Scientist: The target is UPF0223 protein lwe1035 from Listeria welshimeri serovar 6b.

Target sequence: MEYSYPLNPDWTTEEMTIVVQFLEAIERAYEKGIDTVELKDKYKEFKQVVPAKGEEKRIGIDFEKASGYSAYKVMQLVKNATTSKIKMQP

Starting nanobody, numbered sequentially: EVQLVESGGRLVRTGGSLRLSCAASGFTFSESSMGWFRQAPGKEREVVAAIGTDPSDTWHADSVKGRFTISRDNAKNTVYLQMNSLKPEDTAVYYCAALILLRGTYSYSLYWGQGTQVTVSS

In silico complex, binder last:
């Protein structure tokens, strides 16, 4: 399934790469699971590019519209996780 | 139709060098960010290098910094990956990728080529 990535055209290549890596980590959480530490690290880098809560929410909503994958739900699970792996329900 | 055709992958010895090329068509190449991804057997796909519309706007993964260099030639609609000091862990299928902005939006489509196999022997 092909879908769009909600990226800011004003970002540098490094910033775009960091955001794409985070959104791909959200995809992996739904599709086959992802290591909890890896996901936390990707989110930490993402927050350095997108520190404002409003912009983070907008990106998450736009990505969910395009992909069906909710970054918000994934990150809520990560915050409460006691396991080494995050796998979202289909 | 967007097309990305990688070439140049082959068997090389440890310490060797190789240059990959990616011919792009079906979009305005000079206005798109480009990148190289790789996937080794049994591993997740990882981004190796990326380049913006400004050729000096580049990023390289820590695992390849100092060894790999991404570049582009807008006159030829081609992106390159120069790979030096190759190691067995660089063995993978290498994919060219393009981020293409959907007009009037903050949405990008990510397109991939079919990949080119790089094998680094001991």

All structures and effects on binding discussed here are computed rather than measured.

What happens when the binder takes Asp57 to Ser and Trp59 to His in CDR2, plus Ser107 to Gln in CDR3?

Colleague: The modelled interface deteriorates sharply. Asp57 hydrogen-bonds to target Thr13, and Trp59 rests against target Glu14 and Thr17. The variant has no reliable pose, so the loss cannot be traced to one mutation.

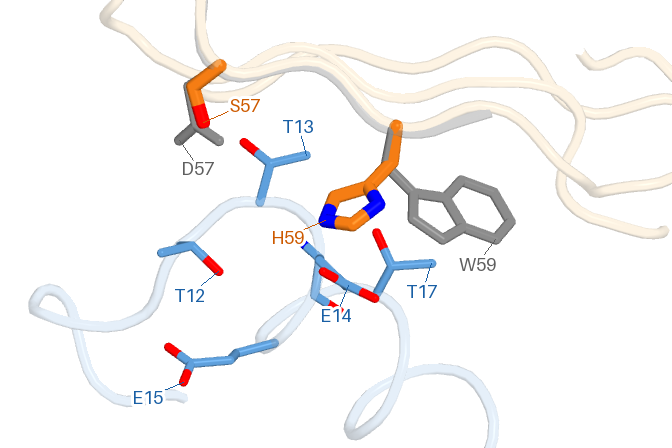
Trp59 to His and Asp57 to Ser, overlaid on the earlier pose near target Thr13, Glu14 and Thr17, with old side chains gray, new ones orange and target residues blue. Dashes in these pictures mark polar contacts in a single prediction; the description keeps to bonds found in a majority of the models.

Scientist: And Asp57 to Asn, with Tyr106 to Asp and Ser107 to His in CDR3?

Colleague: These are predicted to be very damaging. Originally, Tyr106 pairs its backbone with target Leu7 and touches Asn8 and Pro9. The variant cannot be placed confidently, leaving its contacts unknown.

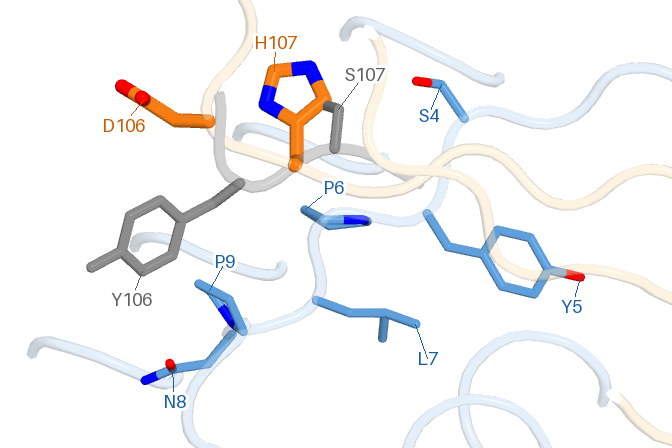
Tyr106 to Asp and Ser107 to His beside target Ser4 through Pro9.

Scientist: What about Ser107 to Tyr, Tyr108 to Trp and Leu110 to Phe, all in CDR3?

Colleague: The modelled interface deteriorates greatly. Before, Tyr108 makes a backbone hydrogen bond with target Tyr5, which Leu110 also touches. Three larger side chains may crowd this stretch, but no dependable pose confirms that.

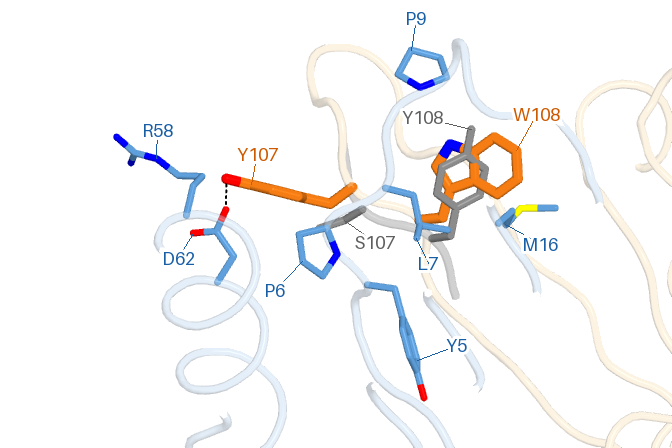
Tyr108 to Trp and Ser107 to Tyr near target Tyr5, Pro6 and Leu7.

Scientist: How does Ser107 to Leu fare alone?

Colleague: It improves the modelled interface, giving the best design so far. Serine only grazes target Ser4 and Tyr5, whereas leucine packs against both and Pro6. That nonpolar contact seems to outweigh packing lost at target Thr17 and Pro9.

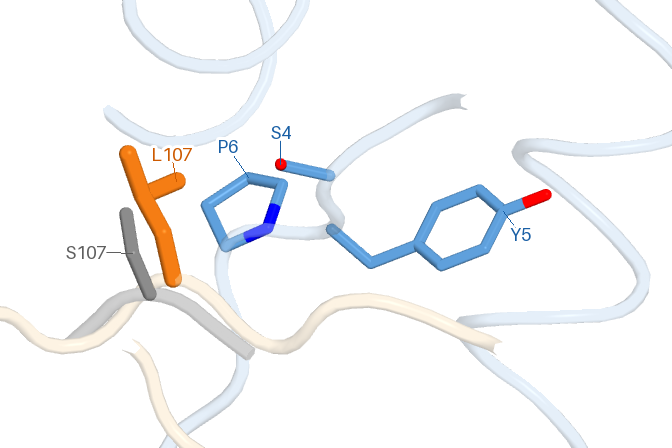
Ser107 to Leu with target Ser4, Tyr5 and Pro6.

Scientist: On that design, what does Tyr106 to Asp do?

Colleague: It is predicted to be tolerated, without gain, so Tyr106 stays. Aspartate gives up contact with target Pro9 and approaches the like charge of target Asp62. The backbone bond to target Leu7 survives and may matter more.

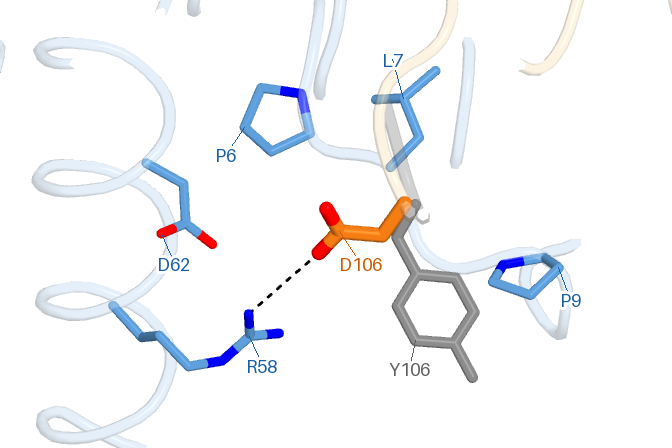
Tyr106 to Asp near target Leu7, Pro9 and Asp62.

Scientist: Suppose a round combines Ile51 to Gln in CDR2, Asp57 to Thr and Leu110 to Gln?

Colleague: The prediction is severe damage, with no trustworthy pose. Ile51 scarcely reaches target Thr13, while Asp57 bonds to it and Leu110 meets target Tyr5. Any of the three mutations could be responsible.

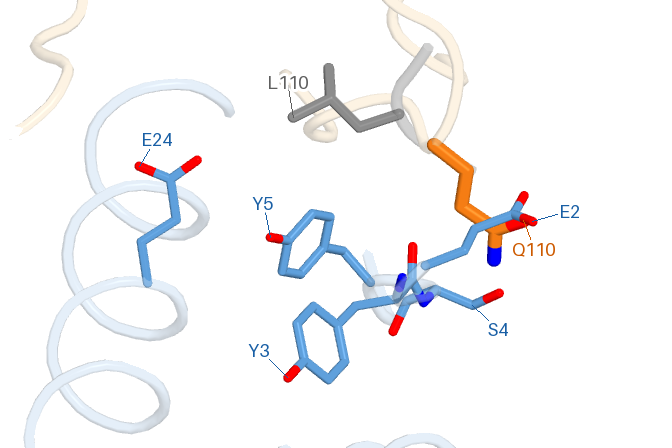
Leu110 to Gln, overlaid on the earlier pose near target Tyr5 and Glu24.

Scientist: And just Tyr108 to Lys?

Colleague: The modelled interface deteriorates steeply, and no convincing pose remains. Tyrosine pairs with the backbone of target Tyr5 and lies against Leu7. A flexible, charged lysine probably cannot replace the ring on that nonpolar surface.

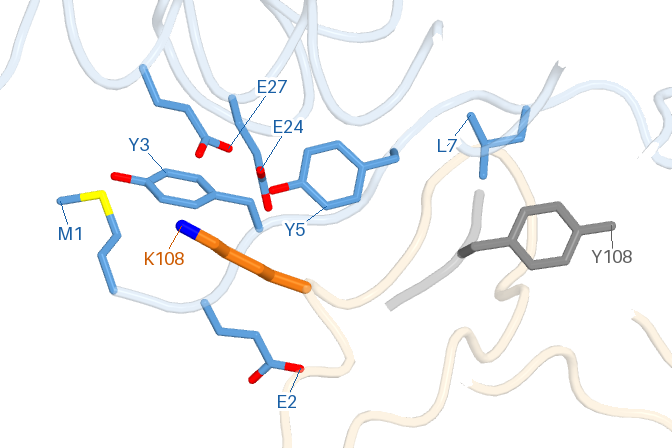
Tyr108 to Lys, overlaid on the earlier pose near target Tyr5 and Leu7.

Scientist: What about Ser33 to Val in CDR1, with Leu101 to Arg and Ser109 to Asn in CDR3?

Colleague: Together they are predicted to be advantageous, and all three carry forward. Arg101 reaches target Pro9, where leucine had no lasting contact. Asn109 preserves the hydrogen bond to target Ser4, and Val33 brushes target Thr13 as well as Met16. Binder Val47 and Tyr108 also gain packing on target Thr17 and Met16, respectively. No single mutation can take the credit.

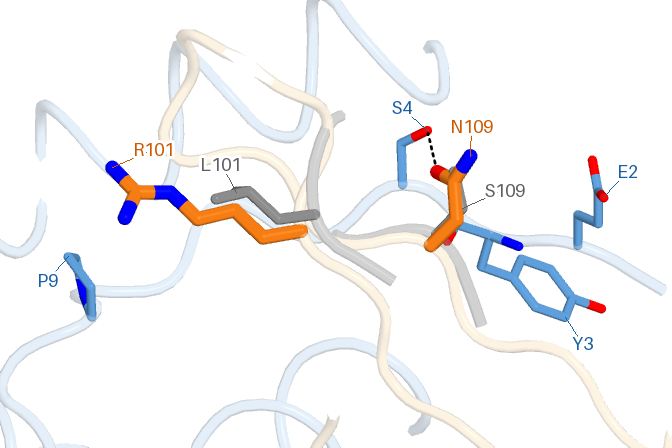
Ser109 to Asn and Leu101 to Arg with target Ser4 and Pro9.

Scientist: How about Trp59 to His, with Leu99 to Trp and Tyr108 to Trp in CDR3?

Colleague: That set is predicted to be highly damaging. His59 keeps the same partners, and Trp108 adds a hydrogen bond to target Leu7 and contact with Pro9. Residue 99, however, leaves target Leu7 for Val20. Extra contacts need not mean a better fit.

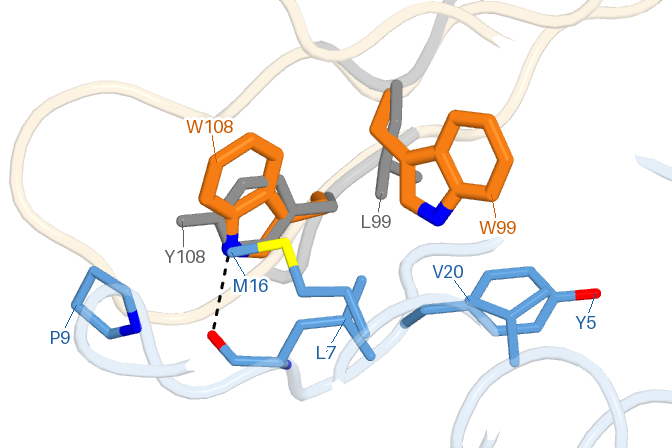
Tyr108 to Trp and Leu99 to Trp among target Leu7, Pro9, Met16 and Val20.

Scientist: What does Leu99 to Trp do by itself?

Colleague: It is enough to make the modelled interface deteriorate badly. Again it trades target Leu7 for Val20, and binder Tyr108 loses target Met16. The bulky indole probably fits poorly where leucine sits.

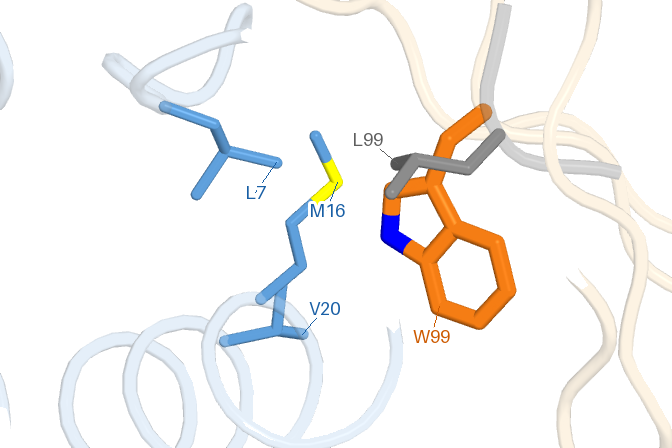
Leu99 to Trp with target Leu7, Met16 and Val20.

Scientist: And Asp57 to Pro, with Leu102 to Val and Leu110 to Gly in CDR3?

Colleague: Heavy damage is predicted, and the pose is uncertain. Proline cannot reproduce aspartate's hydrogen bonding to target Thr13, and glycine has no side chain to offer target Tyr5. Leu102 only skims target Ser4, but the effects cannot be separated.

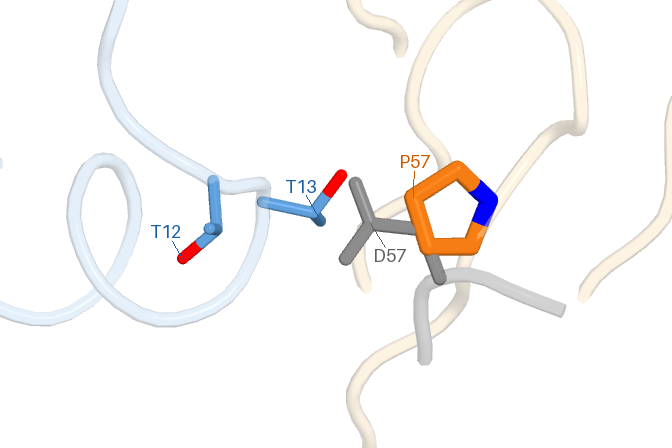
Asp57 to Pro beside target Thr12 and Thr13.

Scientist: What comes of Val33 to Phe, with Ile100 to Val and Tyr106 to Asn in CDR3?

Colleague: The modelled interface holds about level, so none is kept. Phe33 sits more fully against target Thr13 and Met16, residue 100 still lacks a steady partner, and Asn106 retains tyrosine's contacts with target Leu7 and Pro9.

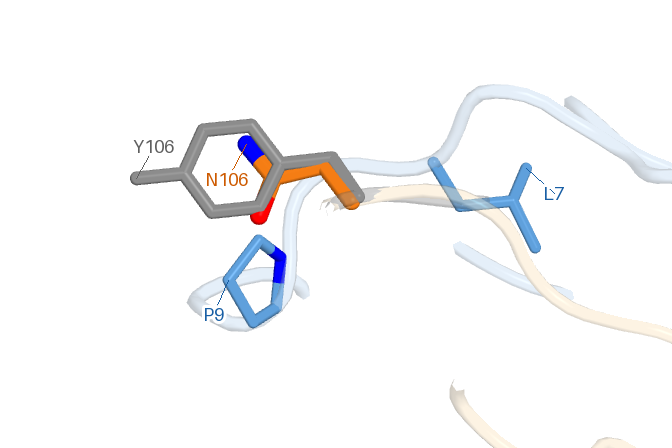
Tyr106 to Asn with target Leu7 and Pro9.

Scientist: How does Arg101 to Phe compare with the best design so far?

Colleague: It is predicted to be damaging. Phenylalanine loses arginine's contact with target Pro9, while binder Tyr106 and Tyr108 come away from target Pro9 and Met16. Arginine's long, flexible chain may help seat the loop.

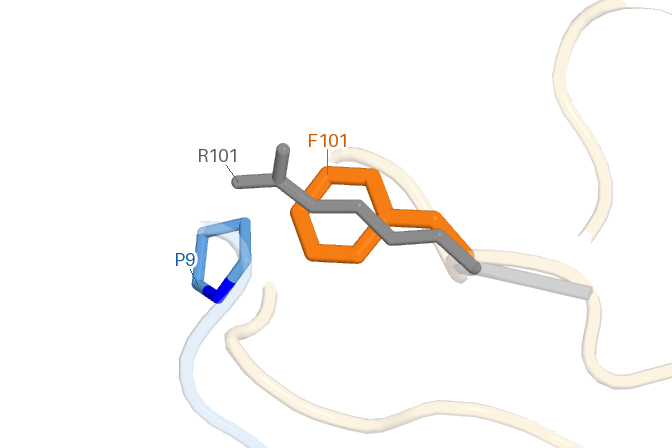
Arg101 to Phe near target Pro9.

Scientist: And Leu110 to Ile?

Colleague: The swap is predicted to be tolerated, but is not adopted. Both isomers lean on target Tyr5, offering much the same nonpolar surface.

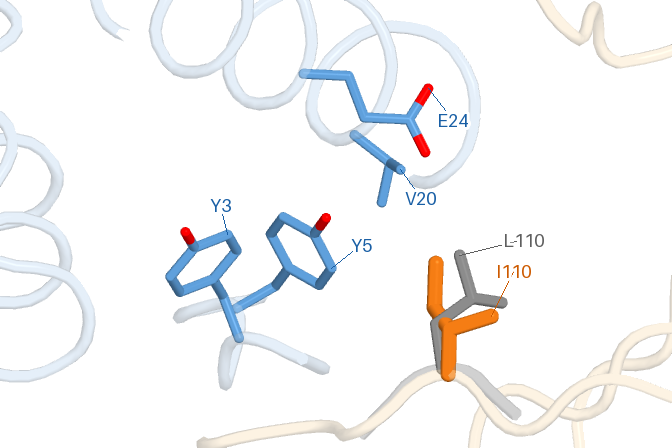
Leu110 to Ile near target Tyr5, Val20 and Glu24.

Scientist: What about Leu107 to Asp?

Colleague: The modelled interface deteriorates. Leucine lies against target Pro6, whereas aspartate meets target Ser4, and binder Asn109 loses its hydrogen bond to that serine. A carboxylate is probably a poor partner for proline's nonpolar ring.

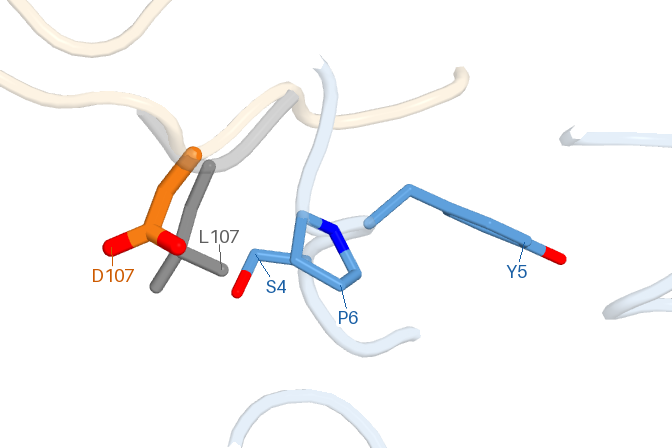
Leu107 to Asp with target Ser4, Tyr5 and Pro6.

Scientist: And Leu110 to Arg?

Colleague: The modelled interface improves, making this the best design so far. Arginine still packs against target Tyr5, now hydrogen-bonds to it, and forms a salt bridge with target Glu24. Its aliphatic stem apparently stands in for leucine while its charged tip reaches the acid. Elsewhere, binder Asp57 gains contact with target Thr12, and binder Tyr108 loses target Met16.

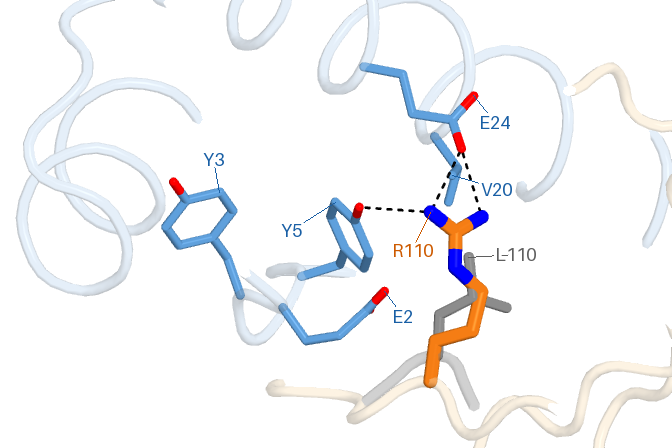
Leu110 to Arg near target Tyr5 and Glu24.

Scientist: What does Tyr106 to Phe do?

Colleague: The modelled interface is essentially unchanged, and tyrosine stays. The backbone bond to target Leu7 and the packing against Pro9 both persist, suggesting that the hydroxyl adds little.

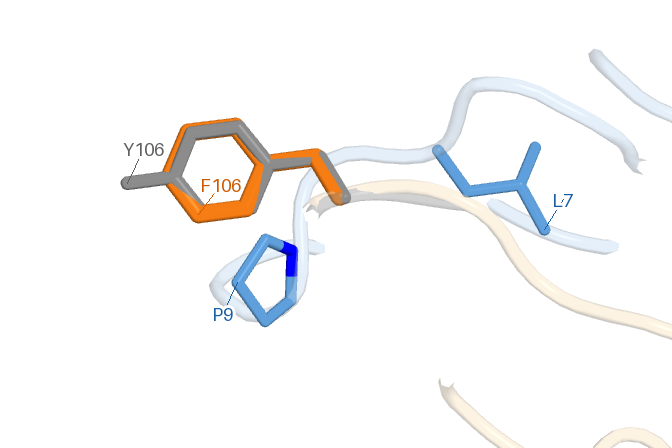
Tyr106 to Phe with target Leu7 and Pro9.

Scientist: How about Trp59 to Asn?

Colleague: It is predicted to be tolerated, though not carried forward. Asparagine keeps target Glu14 and exchanges packing on Thr17 for packing and hydrogen bonds at Thr13. These may offset losses elsewhere: binder Glu44's salt bridge to target Arg28, binder Val47's contact with target Gln21, and binder Gly52's bond to target Thr13.

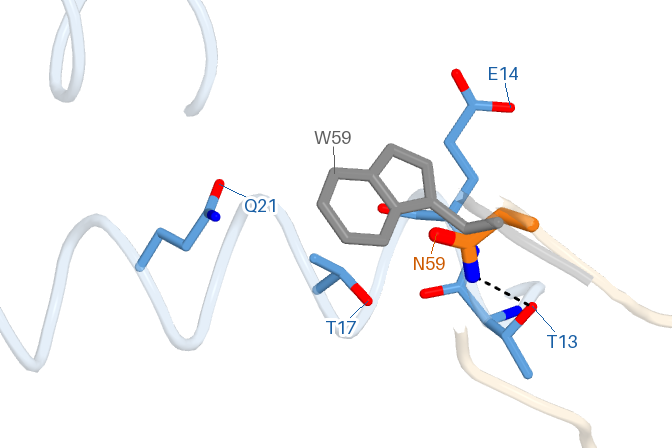
Trp59 to Asn among target Thr13, Glu14, Thr17 and Gln21.

Scientist: Which design ranks highest overall?

Colleague: The one carrying Ser33 to Val, Leu101 to Arg, Ser107 to Leu, Ser109 to Asn and Leu110 to Arg. Its interface is modelled confidently and ranks far above the starting one.

Final sequence: EVQLVESGGRLVRTGGSLRLSCAASGFTFSESVMGWFRQAPGKEREVVAAIGTDPSDTWHADSVKGRFTISRDNAKNTVYLQMNSLKPEDTAVYYCAALIRLRGTYLYNRYWGQGTQVTVSS

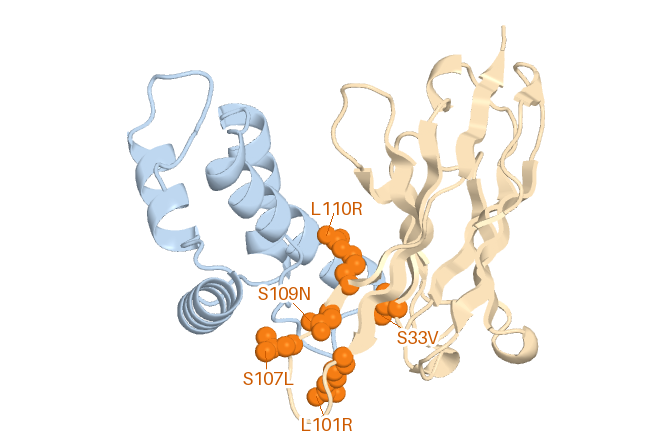
The whole final complex, with the target pale blue, the binder pale orange and side chains differing from the start as orange spheres.

Scientist: So what does this target want from a binder?

Colleague: The predictions favor a CDR3 that pairs its backbone, at 106 and 108, with target Leu7 and Tyr5. The side chain at 106 can vary, but its neighbors are choosier: tyrosine at 108 and leucine at 99 against target Leu7, leucine at 107 against target Pro6, and arginine at 101 by target Pro9. At 110, they favor arginine, reaching both Tyr5 and Glu24 of the target.

Along the target's helix, the favored design keeps Asp57 bonded to target Thr13, although that aspartate is never tested alone, and position 59 accepts tryptophan or asparagine. Framework Val47 covers target Thr17 and Gln21, while framework Glu44 pairs with target Arg28 and Lys32. The predictions argue against tryptophan at 99, phenylalanine at 101, aspartate at 107 and lysine at 108.